A minibinder for the Salinisphaera UPF0311 protein C41B8_03396

The surface that the binder covered on its target, UPF0311 protein C41B8_03396 from Salinisphaera, was made mostly of beta strands and the loops between them. The 77-residue binder met it with two helices, two strands and their connecting loops. All structures and shifts in binding described here were computed, not measured.

Target sequence: MALLLDSEVDMTEPQAPALTFICRLQVSLGEPVDFGVNALGRRRYVPITGGTVSGPYLSGRVLPGGGDWQTIRPDGVVDLRAQYAFELDCGTYIEMDNSGLRYAPPDVAAELAAGRAVSPSDYYFQTCARLNAAAGPYDWLTRTLFVAGAERHADQVDVELFALGLLSCDKREGQS

Starting binder: RAITDPDERADAHAAARERLRAEGVPIRDLEYPADPRGSRPYSGFVPERRGTSAERNALPDRVFRAVRAEFRRREAR

This is the structural model for those sequences.
């Protein structure tokens, strides 16, 4: 069986989606509330007390009153969902629903828990987000998926938010 | 009307930066270069992280109020 069809082997490289940088969030945290442990893990709530939004597409402040709901699983994975809001510089309000995972080996996790500086390359902290805005200049957020990388500090989380894909305005930047 | 144009936003931010610095408010620059894949560059600023916990928690709102005031002034034109 001659395989002149060796040319049928497709060596196509996978194509990653583009990422567009949206903003950096510096999210201020309050004292954690520990609900204790059960068979599913340890439950915690971390209040969000404020912060900043800085970036080419969104800028403003993080509103207090939101929070980060966490399950620390028996295997050490922190499964988290933060819900909060921004007030943009123009006065528009944006809702944020950010779900993700944080994982570090036990020795690194102990350093994080002690509030000591840990390189973000020594642990995993990645999220997926949904944003919501009223009809108007920011409602494109409701038609976009977002991902983020994050860094955990003692009283703050830094989040860099990216849109999955190129935004329409960027694809046609010269068409203003 | 809301300011959504990138150049207008940049001008308002630059004016607010100047005012905050003149008042001695502790801010630092935050720069993101253009991404070759089309992300825009960004030249802005954030509050410095210094002082007591209470001062660090209050500073973002003070900085935001200055930026927001500059936006309101320009939107009133």
């Amino acid at each position: 069986m001659a395989l002149l069809l060796d040319s049928e082997v497709d060596m196509t490289e996978p194509q990653a989606p583009a990422l567009t940088f949206i903003c950096r969030l510096q999210v201020s945290l309050g004292e954690p509330v520990d609900f204790g442990v059960n068979a599913l893990g340890r439950r915690r709530y971390v209040p969000i007390t404020g912060g900043t939004v800085s970036g080419p597409y969104l800028s403003g402040r993080v509103l207090p009153g939101g929070g980060d709901w966490q399950t620390i699983r028996p295997d050490g994975v922190v499964d988290l969902r933060a819900q909060y809001a921004f007030e943009l510089d123009c006065g528009t309000y944006i809702e944020m629903d950010n779900s993700g995972l944080r994982y570090a080996p036990p020795d690194v996790a102990a350093e994080l828990a002690a509030g000591r500086a840990v390189s973000p390359s020594d642990y995993y902290f990645q999220t997926c987000a949904r944003l919501n805005a009223a009809a108007g200049p920011y409602d494109w957020l409701t038609r976009t998926l977002f991902v983020a990388g994050a860094e955990r500090h003692a009283d703050q989380v830094d989040v860099e938010l990216f849109a999955l894909g190129l935004l329409s305005c960027d694809k046609r930047e010269g068409q203003s | 009307r809301a300011i959504t144009d990138p150049d207008e936003r940049a001008d308002a931010h630059a004016a607010a930066r100047e005012r905050l610095r003149a008042e001695g408010v502790p801010i630092r620059d935050l720069e993101y270069p253009a991404d070759p894949r089309g992300s825009r560059p960004y030249s802005g600023f954030v509050p410095e992280r210094r002082g007591t916990s209470a001062e660090r928690n209050a500073l973002p709102d003070r900085v935001f109020r200055a930026v927001r005031a500059e936006f309101r002034r320009r939107e009133a034109r």

Each round altered the parent sequence, meaning the best design up to that point, and was compared with it.

Round 1 combined L30V and F45R in the binder's strands. Leu30 had rested against the target's Arg24, while Phe45 only grazed the target's Ser54. For binding to the target, the pair was predicted to be strongly detrimental. No reliable bound arrangement emerged, so there were no new contacts to interpret, and neither change could be blamed alone.

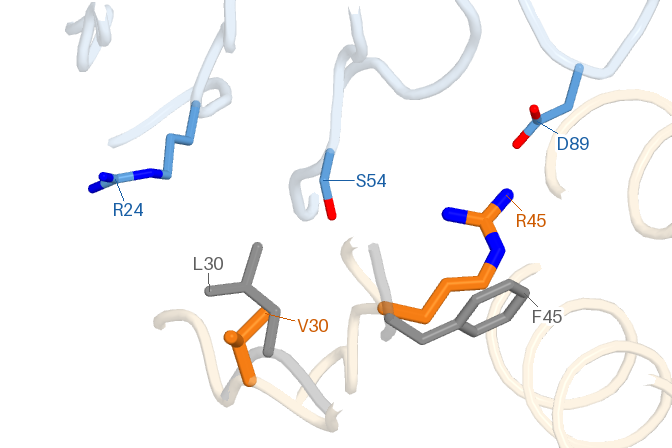
F45R and L30V with target Arg24, Ser54 and Asp89; old side chains are gray, new ones orange and target residues blue. Only one of the repeated predictions is pictured each time, with dashes for its possible hydrogen bonds; the text follows the consensus of the predictions, so the two can differ.

Round 2 made the change N57Q in the binder's second helix, where Asn57 had just brushed the target's Ser28. The predicted effect was a tighter hold. Gln57 hydrogen-bonded to the target's Thr49 and Leu29 backbone, probably because an extra methylene brought its amide within reach. This design became the parent sequence.

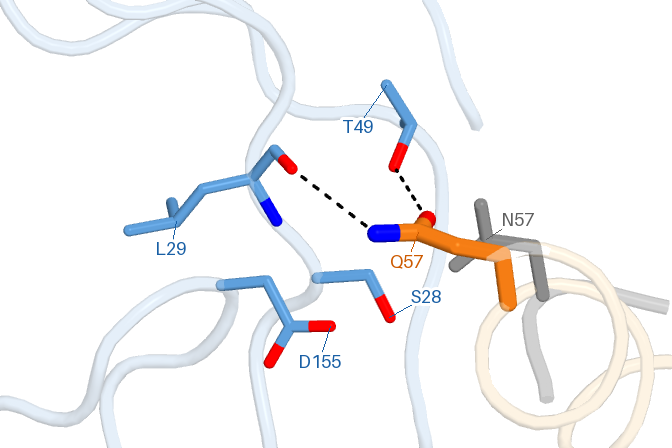
N57Q with target Ser28, Leu29, Thr49 and Asp155.

Round 3 tried R68N farther along that helix. Arg68 had lain against the target's Asp89 and Cys90 and hydrogen-bonded to their backbone. Computed affinity turned out about the same, and the change was not kept. The shorter Asn68 scarcely reached Asp89, while binder Pro47 gained a backbone hydrogen bond to target Gln26. Either that compensated, or the arginine's contacts had contributed little.

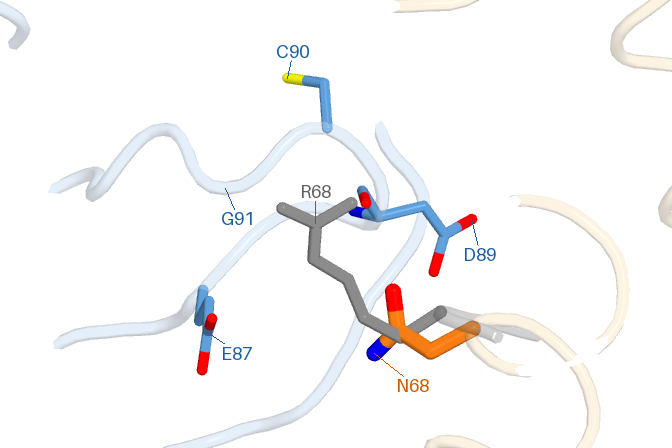
R68N with target Glu87, Asp89, Cys90 and Gly91.

Round 4 paired H13L in the first helix with P60F in the second. His13 had hydrogen-bonded to the target's Ser59 and Asp89, and Pro60 had sat against the target's Gly51 and Thr52. Applied to this binder, the pair was predicted to be detrimental. Leu13 could not form the histidine's bonds. Phe60 kept the proline's partners, but binder Gln57 lost its bond to target Leu29, and binder Asp61 its salt bridge to target Arg61. Lost polar bonds, crowding by the ring, or both may have been responsible.

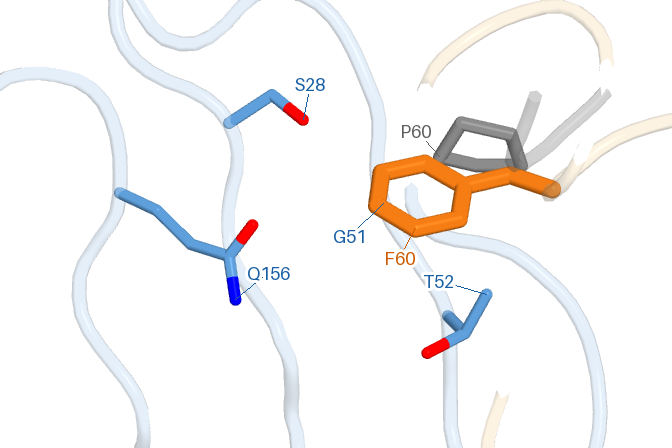
P60F with target Ser28, Gly51, Thr52 and Gln156.

Round 5 introduced Y42Q in the second strand. Tyr42 had covered the target's Ser54, Gly55 and Pro56 and hydrogen-bonded to the Gly55 backbone. The change left the modelled hold looser than that of the parent sequence. Gln42 made only glancing contact, and binder Tyr32 traded target Glu160 for Ser54 and Gly55. A flexible amide was probably a poor substitute for a broad ring over such small residues.

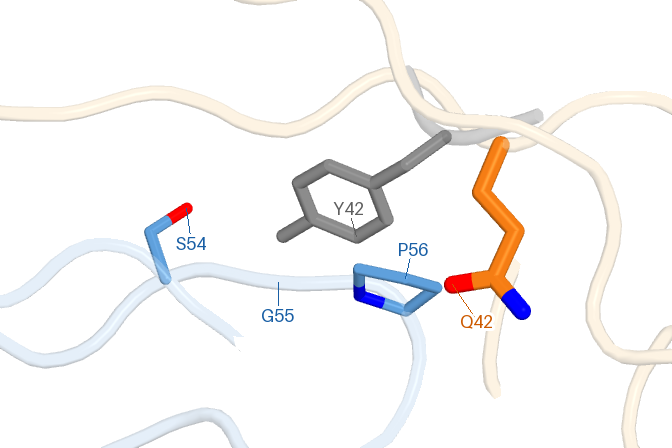
Y42Q with target Ser54, Gly55 and Pro56.

Round 6 tested R40Y in the loop between the binder's strands. Arg40 had packed against and hydrogen-bonded to the target's Tyr57, and formed a salt bridge with its Asp170. Predicted binding stayed roughly put, so the parent sequence was retained. The binder shifted, bringing Tyr40 onto target Pro56 and Tyr32 onto target Gly55 and Pro56. The new packing may have offset the lost polar contacts.

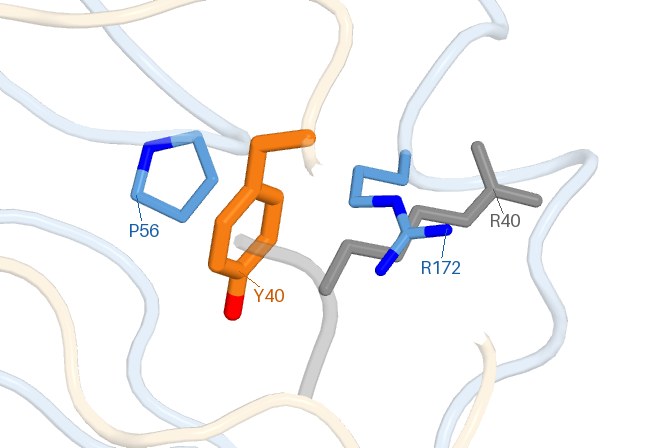
R40Y with target Pro56 and Arg172, the old binder laid onto the new pose.

Round 7 combined Y32F in the first strand with P60V. Tyr32 had touched the target's Phe21 and Glu160, hydrogen-bonding to the latter, and Pro60 still lay on target Gly51 and Thr52. The pair was predicted to be beneficial. Phe32, with no hydroxyl to satisfy, settled against the target's Phe21, Arg24, Ser54 and Gly55, while Val60 rested on Thr52. An unfavorable approach between binder Arg28 and target Arg24 also disappeared. Better nonpolar fit was a plausible cause, though the credit could not be divided. Both changes were carried forward.

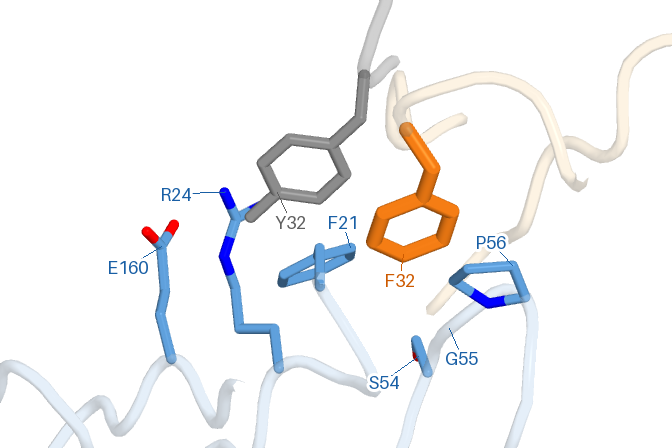
Y32F with target Phe21, Arg24, Ser54, Gly55, Pro56 and Glu160.

Round 8 made the loop change R37D. Arg37 had hydrogen-bonded to the target's Pro56 backbone and leaned on its Tyr57 and Asp170. The predicted effect was a looser hold. Asp37 found no lasting partner, and binder Asp35 came away from target Pro56. A short, negative side chain probably could not span the gap, and may have been repelled by Asp170.

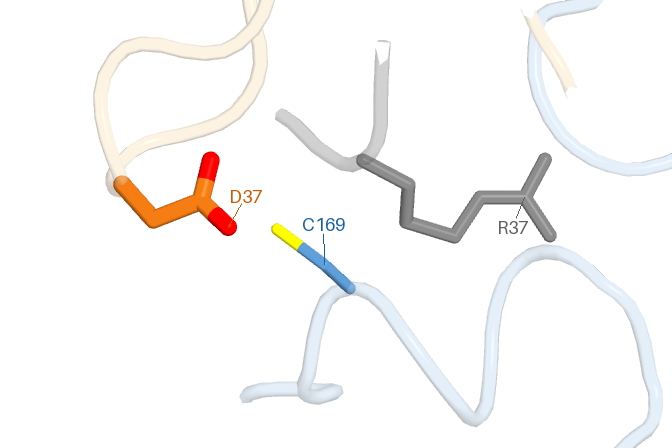
R37D with target Cys169, the old binder laid onto the new pose.

Round 9 placed F64P in the second helix. Phe64 had nestled among the target's Gly60, Arg61, Glu87 and Leu88. Computed affinity turned out far lower. Pro64 touched only target Thr52 and Arg61, and binder Gln57 lost the bond it had been making to the target's Gly51 backbone. Removing the ring likely left the patch uncovered, and proline, which lacks a backbone NH, may also have distorted the helix.

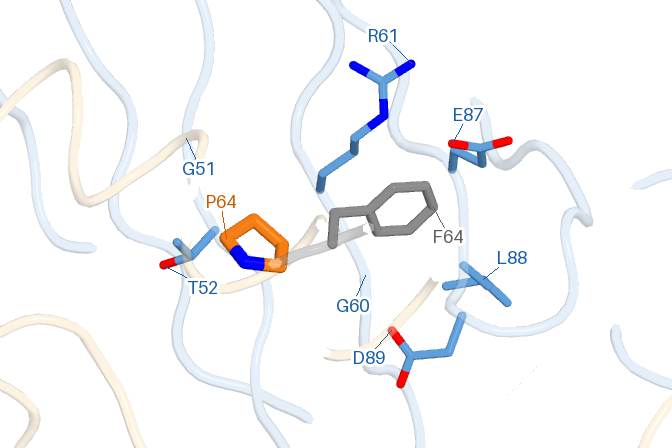
F64P with target Gly51, Thr52, Gly60, Arg61, Glu87, Leu88 and Asp89.

Round 10 tried V46I in the second strand, where Val46 lay against the target's Thr52. The change was predicted to be roughly neutral for binding and was not adopted. Ile46 met the same threonine, so its extra carbon apparently found nothing more to cover.

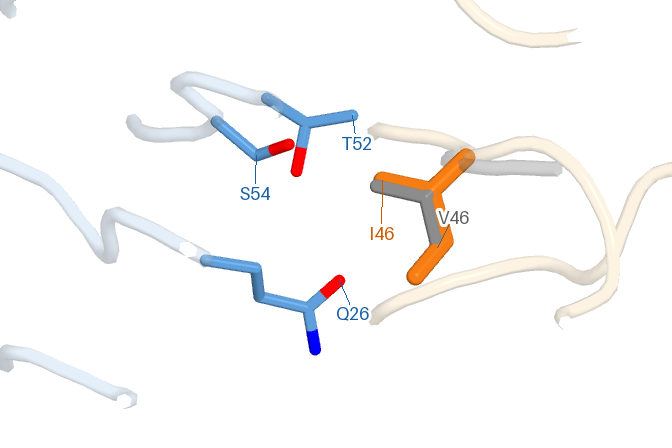
V46I with target Gln26, Thr52 and Ser54.

Round 11 introduced D35W in the loop between the strands, where Asp35 had rested on the target's Pro56. This left the modelled hold tighter. Trp35 packed against the target's Phe21 and Phe162 and made a backbone-to-backbone hydrogen bond with Phe21. Nearby, binder Pro36 gained contact with target Thr20, and binder Arg40 a backbone hydrogen bond to target Tyr57. The large indole probably buried aromatic surface that aspartate could not use, anchoring the loop. This design became the parent sequence.

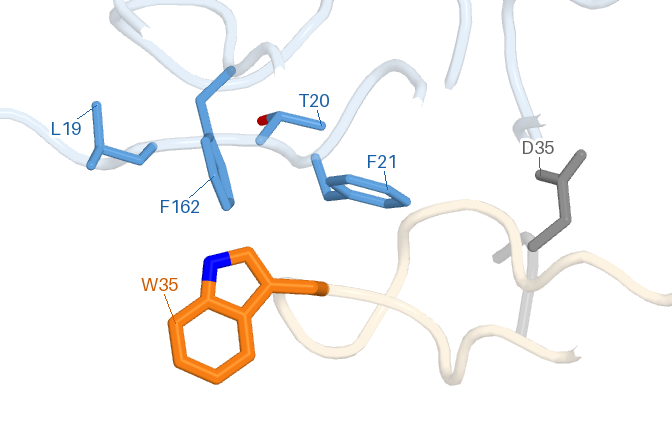
D35W with target Leu19, Thr20, Phe21 and Phe162, the old binder laid onto the new pose.

Round 12 tested F64L, with Phe64 still set among the target's Gly60, Arg61, Glu87 and Leu88. Predicted binding went sharply down. Leu64 kept Gly60 and Arg61 but fell short of Glu87 and Leu88, and binder Gln57 again lost its bond to target Gly51. Leucine is hydrophobic and suits helices, so this result and the proline one together pointed to a need for the ring's size and shape.

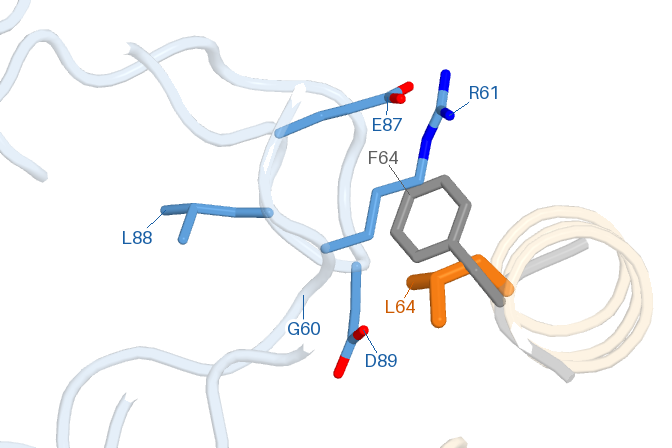
F64L with target Gly60, Arg61, Glu87, Leu88 and Asp89.

Round 13 made the change R28K in the first strand, where Arg28 had no persistent contact with the target. For binding, it was predicted to be detrimental. Lys28 had no such contact either, although binder Arg40 lost its backbone hydrogen bond to target Tyr57. The contacts at position 28 did not explain the result.

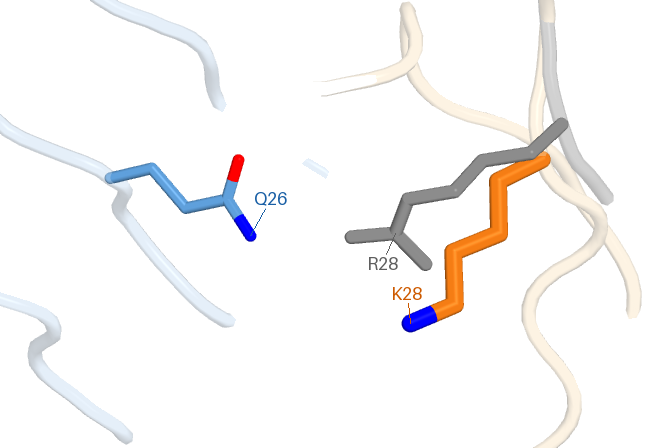
R28K with target Gln26.

Round 14 returned to V46I in the newer parent sequence, where Val46 only skimmed the target's Gln26, Thr52 and Ser54. The predicted hold was neither tighter nor looser, and valine stayed. Ile46 brushed Gln26 and Ser54, suggesting a peripheral position where either side chain would serve.

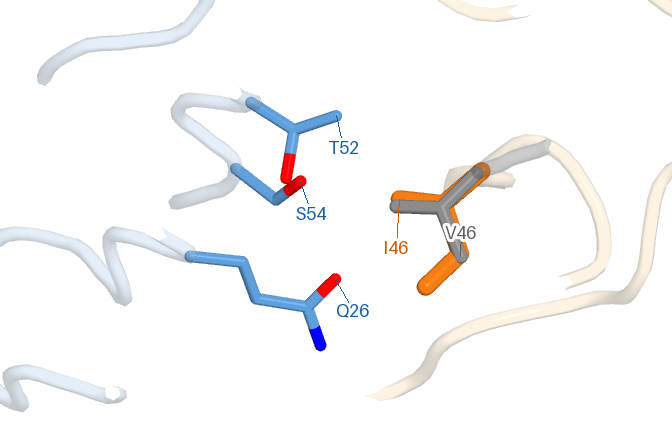
V46I with target Gln26, Thr52 and Ser54.

Round 15 tried the loop change S39R. Ser39 had lightly touched the target's Thr20, Tyr57 and Asp170. Computed affinity turned out much lower. Arg39 only grazed Tyr57, and loop contacts gained in round 11 were lost: Trp35's backbone bond to target Phe21, Pro36's packing on Thr20, and Arg40's backbone bond to Tyr57. The serine's small size had probably allowed the loop to sit close.

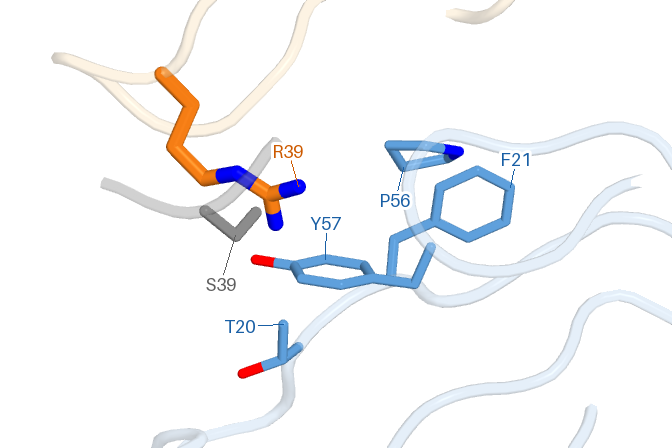
S39R with target Thr20, Phe21, Pro56 and Tyr57, the old binder laid onto the new pose.

Round 16 placed V67E in the second helix, where Val67 lay against the target's Asp89. It was predicted to be highly detrimental to binding. Glu67 still pressed on Asp89, bringing negative charges together, and their repulsion was the likely cause.

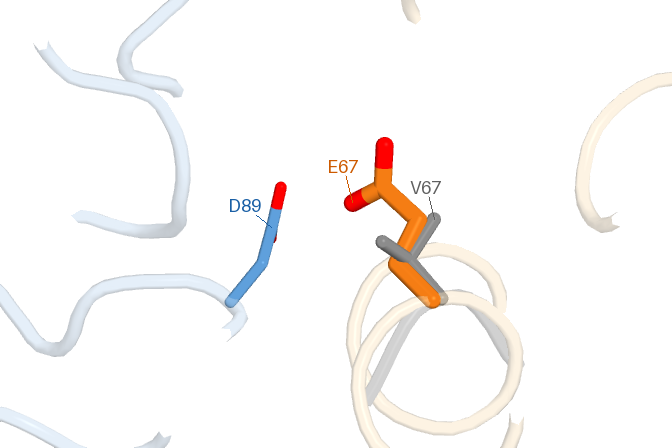
V67E with target Asp89.

The best design was therefore the one from round 11, carrying Y32F, D35W, N57Q and P60V. It was predicted to bind far better than the starting binder, with a confidently modelled interface.

Final binder: RAITDPDERADAHAAARERLRAEGVPIRDLEFPAWPRGSRPYSGFVPERRGTSAERQALVDRVFRAVRAEFRRREAR

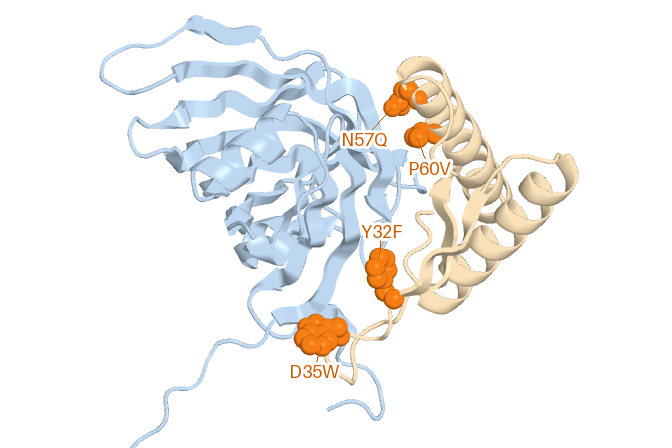
The final complex, with the target pale blue, the binder pale orange and side chains that differ from the start as orange spheres.

Overall, the predictions favored aromatic side chains at three binder positions: Trp35 against the target's Phe21 and Phe162, Tyr42 over its Ser54 to Pro56, and Phe64 across its Gly60, Arg61, Glu87 and Leu88. They also favored glutamine at 57, long enough to reach the target's backbone, and Phe32 with Val60, supported only as a pair. The binder's Arg49 and Arg56 formed salt bridges with target Asp155, and its Asp61 with target Arg61, but these were never varied. Binder positions 40, 46 and 68 tolerated the substitutes tried.

The predictions argued against giving up the ring at binder position 42 or 64, against a bulky residue in place of Ser39, and against negative charge at 37 or 67, near the target's Asp170 and Asp89. They also favored keeping Arg28, for reasons that remained unclear.